The starting design, a 65-residue minibinder, lay against a DUF3467 domain-containing protein from Actinomycetes, pairing two of its strands with strands of the target.

Target sequence: MCTYNTVITDVSGSAKGPSSRWFHVDRATVYYDHPVHVMAGHALNIDLTESAGGPGQRVALELTADSARALVRAIEDALAAVPPEIIAAG

Starting design: QFFDDNGELTAEVVIPLDDDGEATSTVPVWLRFDDDNGREVTAPATATVTRRGDTLTITFRAKRN

Predicted complex (target, then binder):
């Protein structure tokens, strides 16, 4: 059982971890836990996995609260981007 | 094994989208991964979120300290 809130959600994508093998990502697990390397007392963890895959197949992040908010904003900004007819004119 | 001869390690997540767009942002993170022996390793990294056309890519780059 996780120590803090855990959110599991379905996603769809592809990932390549440090082992350089591509895998299908179908699950994102977001949980708050005590970090190993982050100086804050708690860190947000995001694990991207394939639900049928082996235990070592993942892309995993440890984030400070500020970095987590920045990553969410970066993703939201990317999703809100408009078609290139306006952007590419530059 | 994890870091190449230049001391660099990469990982990537690719997400297909329904529409086109362009964006890029870079965020500091810590990348956590398991080596071939199942040992957990953590490294400081950057996450670059890039949208090019119908694809959102998050590229992680770590450098050996």
């Amino acid at each position: 059982m996780c120590t803090y809130n855990t959110v599991i959600t379905d996603v769809s994508g592809s990932a390549k971890g440090p082992s350089s093998r591509w895998f299908h990502v179908d699950r994102a697990t977001v949980y708050y836990d005590h970090p190993v390397h982050v100086m804050a007392g708690h860190a947000l963890n995001i694990d991207l996995t394939e639900s049928a895959g082996g235990p070592g197949q993942r892309v995993a992040l440890e984030l400070t609260a500020d970095s987590a908010r920045a990553l969410v904003r970066a993703i939201e900004d990317a999703l809100a981007a408009v078609p290139p007819e306006i952007i590419a004119a530059g | 094994q994890f870091f190449d001869d230049n001391g660099e390690l990469t990982a990537e997540v690719v997400i297909p989208l329904d529409d086109d767009g362009e964006a890029t942002s870079t965020v500091p993170v810590w990348l956590r991964f398991d080596d071939d022996n199942g040992r957990e390793v953590t490294a400081p990294a950057t996450a670059t979120v890039t949208r090019r056309g119908d694809t959102l890519t998050i590229t992680f780059r770590a450098k050996r300290n």

The binder's first strand made backbone hydrogen bonds to target Ser14 and Lys16, and its second to target Ala60 and Glu62. Nonpolar side chains covered the target helix from Ser67 to Leu79. All structures and outcomes here were computed, and none was measured in a laboratory. Substitutions were always made in the binder, each time on the best design so far, the working design.

The first design put alanine in place of Asp5, which had no lasting contact, and methionine in place of Glu12, which touched target Lys16 and Trp22. Through these substitutions, predicted affinity held steady, and neither was kept. Met12 preserved both contacts, suggesting that they did not require an acid.

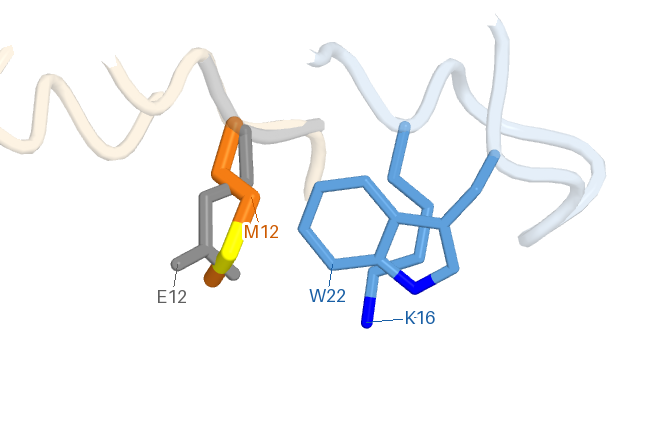
Methionine (orange) in place of Glu12 (gray), with target Lys16 and Trp22 (blue). Here and below, any dashes link polar atoms that lie close in one sampled model; some don't hold up in repeat predictions, and the text doesn't count them.

Histidine went in place of Arg32, which bonded to target Tyr31, Asn45, Asp47, Ala60 and Glu62, and tryptophan in place of Phe60, which rested on target Val59 and Leu61. Predicted binding was severely impaired, and the pair was dropped. The binder could not be placed reliably. Histidine may have lacked arginine's reach and charge, or tryptophan may have been too bulky.

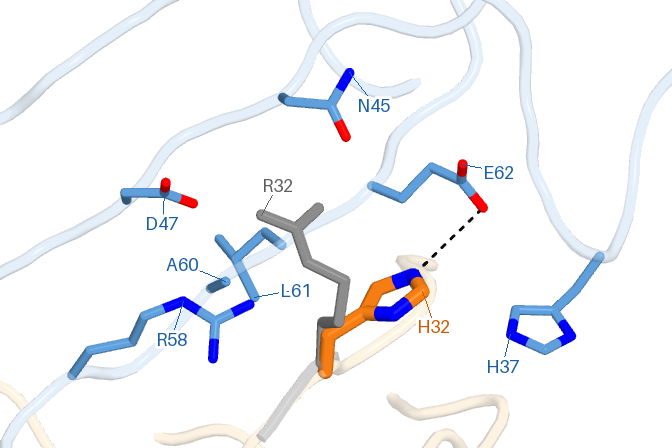
Histidine in place of Arg32, with target Asn45, Asp47 and Glu62.

Next came isoleucine in place of Glu12, beside target Lys16 and Trp22, and glutamine in place of Val13, against target Leu48 and Val59. The working design remained by far the better predicted binder. The variant's position was uncertain, but burying a polar amide among nonpolar side chains was a plausible cost.

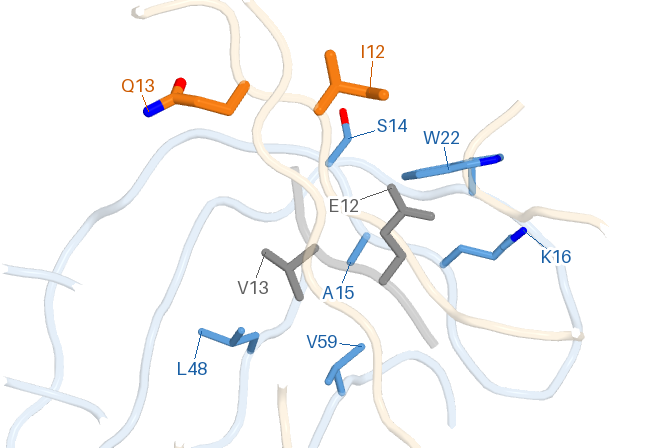
Isoleucine and glutamine in place of Glu12 and Val13, overlaid on the earlier pose, with target Lys16, Trp22, Leu48 and Val59.

Another design had methionine in place of Ala11, aspartate in place of Glu12 and leucine in place of Ile58. The old residues touched target Gly17, Lys16 with Trp22, and Ile75, respectively. Where these substitutions were made, predicted affinity climbed, and all three were carried forward. Met11 additionally reached target Pro18 and Val59, Asp12 formed a salt bridge with target Lys16, and Leu58 only grazed target Ile75. Fuller packing or the charge pair could have contributed.

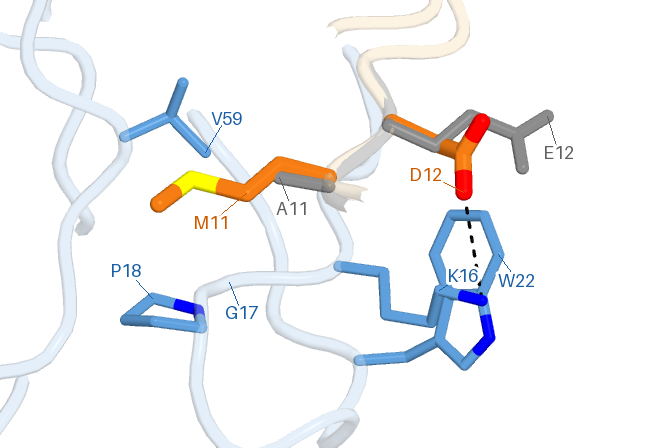
Methionine and aspartate in place of Ala11 and Glu12, with target Lys16, Pro18 and Val59.

Those new contacts then faced phenylalanine in place of Met11 and asparagine in place of Asp12, alongside leucine in place of Glu22, which brushed target Ala81. This greatly hurt predicted binding and was discarded. No dependable arrangement emerged, though a rigid ring may not have fitted where flexible methionine did.

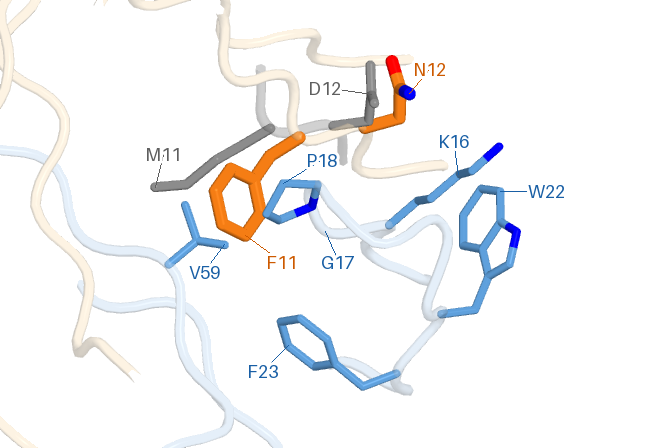
Phenylalanine and asparagine in place of Met11 and Asp12, with target Lys16, Pro18 and Val59.

Glycine in place of Val14, which lay on target Trp22, accompanied leucine in place of Val27, which lay on target Ala70 and Leu71. The variant was expected to bind less avidly than the working design and was set aside. Leu27 added target Ser67, while Gly14 kept its backbone bond to target Ser14 but left the tryptophan. Lost packing and a floppier strand were possible causes.

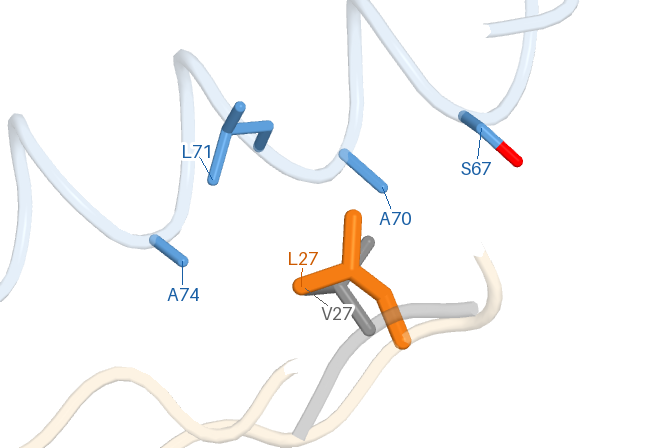
Leucine in place of Val27, with target Ser67, Ala70 and Leu71.

Serine went in place of Gln1, which had no stable partner, and phenylalanine in place of Trp30, which contacted target Met39 and Glu62. With the binder so modified, computed affinity rose, and this became the working design. Ser1 stayed free, and Phe30 retained the backbone bond and packing with target Glu62. The contacts did not explain the gain.

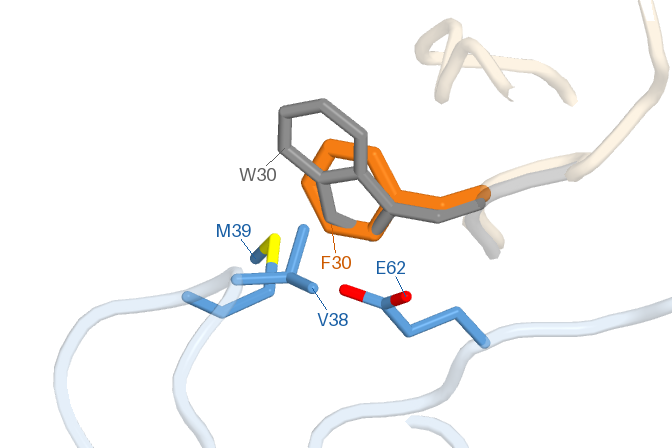
Phenylalanine in place of Trp30, with target Val38, Met39 and Glu62.

The next design carried glutamate in place of Asp20, which skimmed target Ala81, and tryptophan in place of Arg51, which hydrogen-bonded to the backbone of target Ala78. Modelled binding was greatly impaired, and neither was retained. Glu20 made no consistent contact, and Trp51 leaned on both alanines without the hydrogen bond. Arginine may have better suited the exposed carbonyls at the helix end.

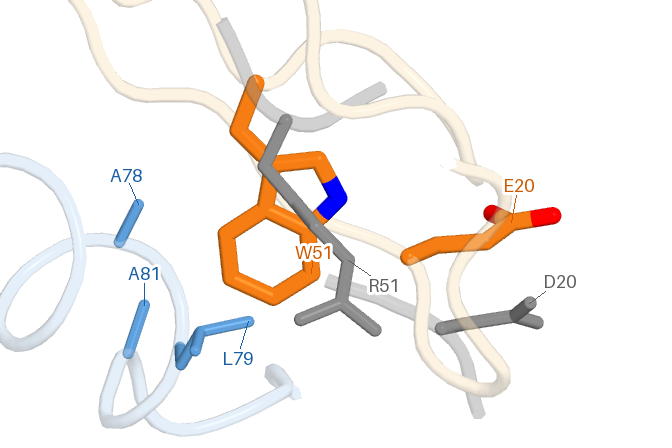
Glutamate and tryptophan in place of Asp20 and Arg51, with target Ala78, Leu79 and Ala81.

Isoleucine in place of Val13, which met target Leu48 and Val59, was combined with threonine in place of Ala23 and alanine in place of Arg51, both neighbours of target Ala78. The working design was predicted to bind far better and stayed. With no trustworthy pose, crowding at position 13 or 23 and loss of the arginine all remained possible reasons.

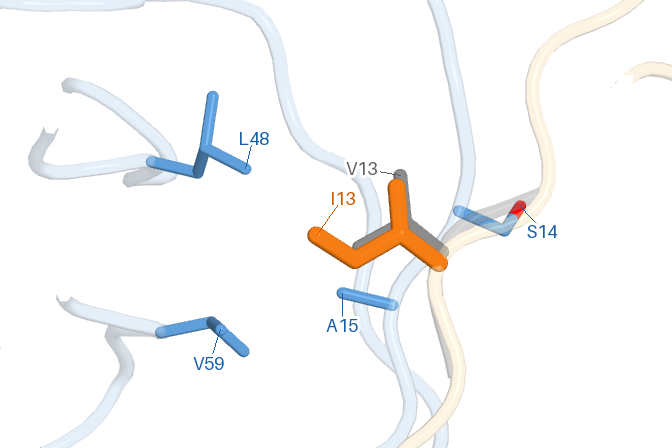
Isoleucine in place of Val13, with target Leu48 and Val59.

Proline went in place of Phe2, which touched target Pro18 and Ser19, and glutamate in place of Thr24, which had no regular contact. Here predicted affinity climbed, and both entered the working design. Pro2 kept only target Pro18, Glu24 stayed unengaged, and binder Arg32 regained a previously lost hydrogen bond to target Asn45. Proline may have stiffened its loop, although its effect was not isolated.

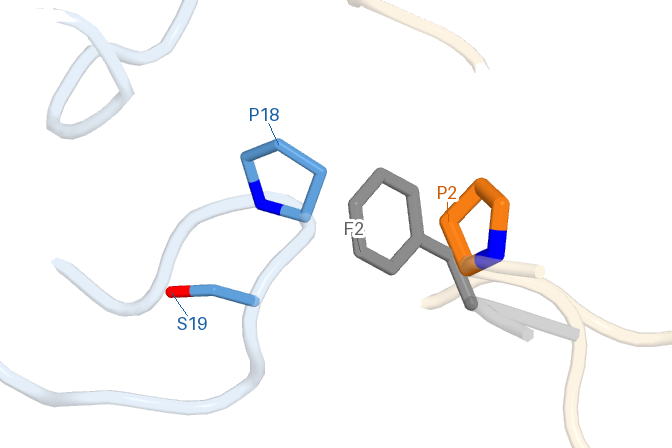
Proline in place of Phe2, with target Pro18 and Ser19.

The second strand then received asparagine in place of Phe30, methionine in place of Arg32 and valine in place of Asp34. Their target partners had included Glu62, the polar cluster around Asp47, and Arg58, respectively. The combination badly hurt predicted binding and was dropped. Asn30 made only glancing contacts, Met32 merely rested on target Glu62, and Val34 was disengaged. Losing backbone pairing together with the polar network probably accounted for this.

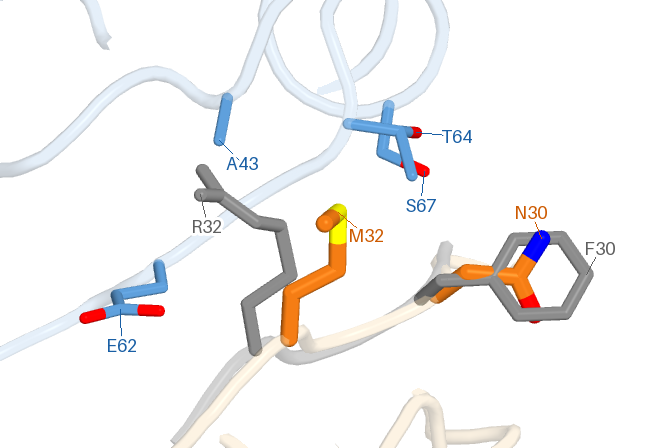
Asparagine and methionine in place of Phe30 and Arg32, the old binder overlaid on the new pose, with target Glu62, Thr64 and Ser67.

Methionine in place of Asp12, the salt-bridge partner of target Lys16, came with serine in place of Glu22, then against target Pro84, and aspartate in place of Gly38, which had no steady partner. The variant was expected to bind about as well as the working design and was not adopted. Met12 kept the backbone bond and packing, Ser22 brushed target residues 81 to 83, and Asp38 stayed free. The salt bridge thus appeared dispensable.

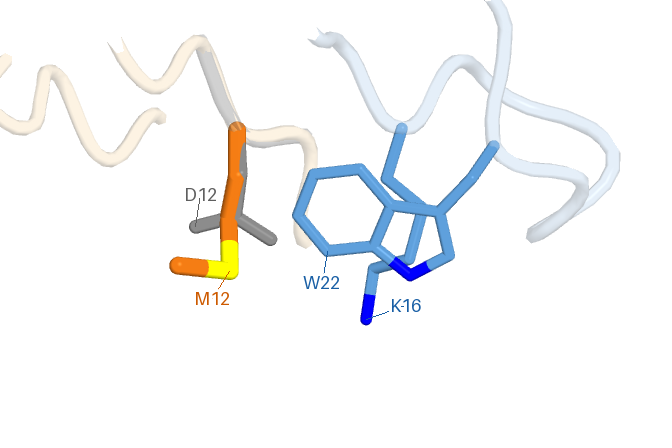
Methionine in place of Asp12, with target Lys16 and Trp22.

Phenylalanine went in place of Leu31, which grazed target Ala60 and Leu61, and serine in place of Val49, which covered target Ala74 and Ile75. Through these substitutions, computed affinity fell sharply, and both were discarded. The binding mode was unresolved. Serine may have suited the nonpolar helix face poorly, or the ring may have crowded the fold.

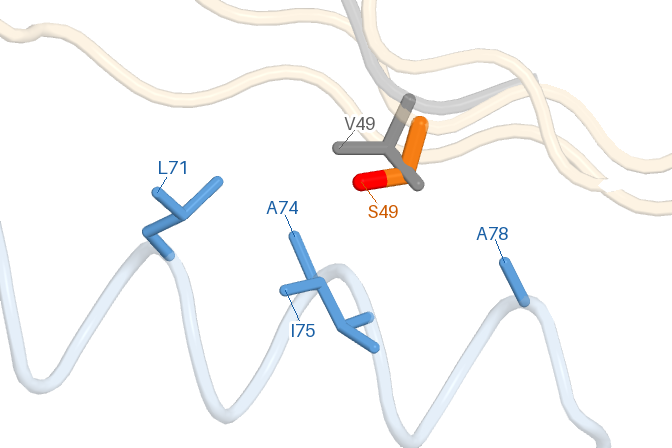
Serine in place of Val49, with target Ala74 and Ile75.

Asparagine in place of Phe30, beside target Glu62, returned with valine in place of Ile15, which skimmed target Ser12, and glycine in place of Asp34, which paired with target Arg58. Predicted binding was preserved, and the working design stood. Val15 sat much as before, Asn30 kept the strand pairing and added a hydrogen bond, and the salt bridges from binder positions 32 and 34 disappeared. This tolerance pointed to replacing Arg32 as the likelier cause of the earlier second-strand loss.

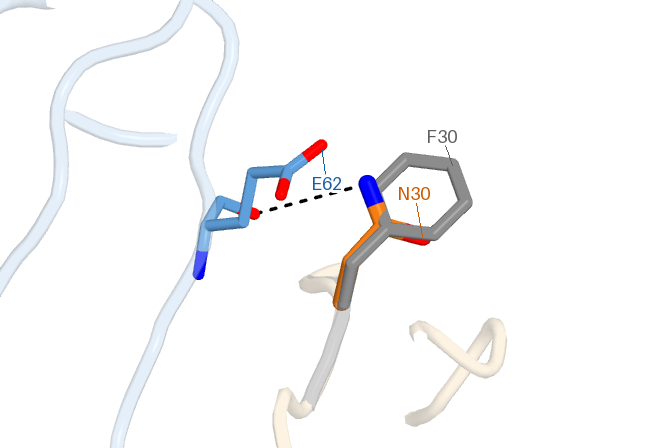
Asparagine in place of Phe30, with target Glu62.

Alanine went in place of Met11, which spanned target Gly17, Pro18 and Val59, glutamate in place of Asp12, which paired with target Lys16, and aspartate in place of the unengaged Arg39. The working design remained the better predicted binder. Ala11 and binder Phe33 both lost target Pro18, and Glu12 made no salt bridge. Since that bridge had seemed dispensable, reduced packing was the likelier cause.

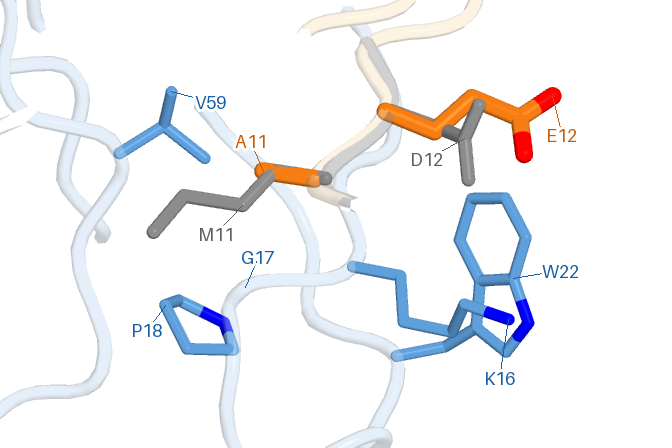
Alanine and glutamate in place of Met11 and Asp12, with target Lys16, Pro18 and Val59.

Glycine in place of Met11, at that same patch, was joined by tyrosine in place of Asp20, lightly touching target Ala81 and Pro83, and arginine in place of Thr42, lightly touching target Glu62. Where these were made, predicted affinity dropped steeply, and none was kept. No reliable pose was found, but glycine would remove the methionine's packing and could loosen the strand.

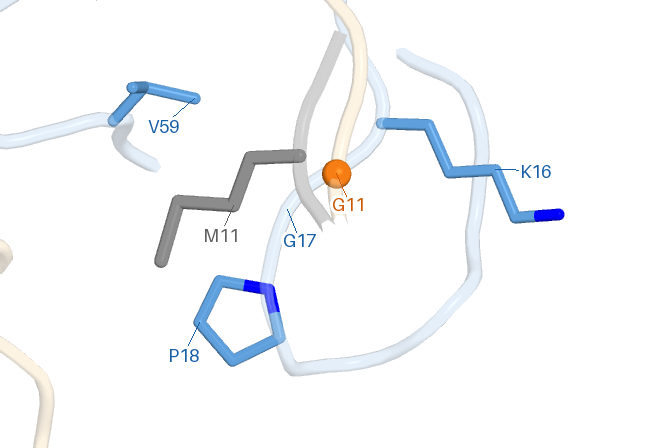
Glycine in place of Met11, with target Gly17, Pro18 and Val59.

The best design overall carried Ser1, Pro2, Met11, Asp12, Glu24, Phe30 and Leu58. Its interface was confidently modelled, and it was predicted to bind far better than the starting design.

Final design: SPFDDNGELTMDVVIPLDDDGEAESTVPVFLRFDDDNGREVTAPATATVTRRGDTLTLTFRAKRN

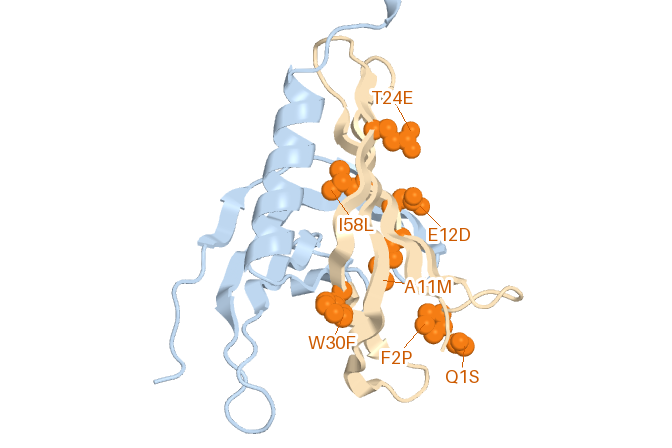
The final complex, with the target pale blue, the binder pale orange and the substituted side chains as orange spheres.

The predictions favored a binder that paired its backbone with the target through positions 12, 14, 30 and 32. Around that frame they favored a long, flexible nonpolar side chain at 11, valines at 13, 14, 27 and 49, and phenylalanine at 60. Arginine was preferred at 32, facing the target's polar cluster, and at 51, by its helix end. Positions 12, 30 and 34 accepted quite different side chains in some combinations. Although no substitution was tested alone, the predictions argued against replacing either arginine, putting glycine at 11 or 14, placing polar groups at 13 or 49, and adding aromatic bulk at 11, 31 or 60.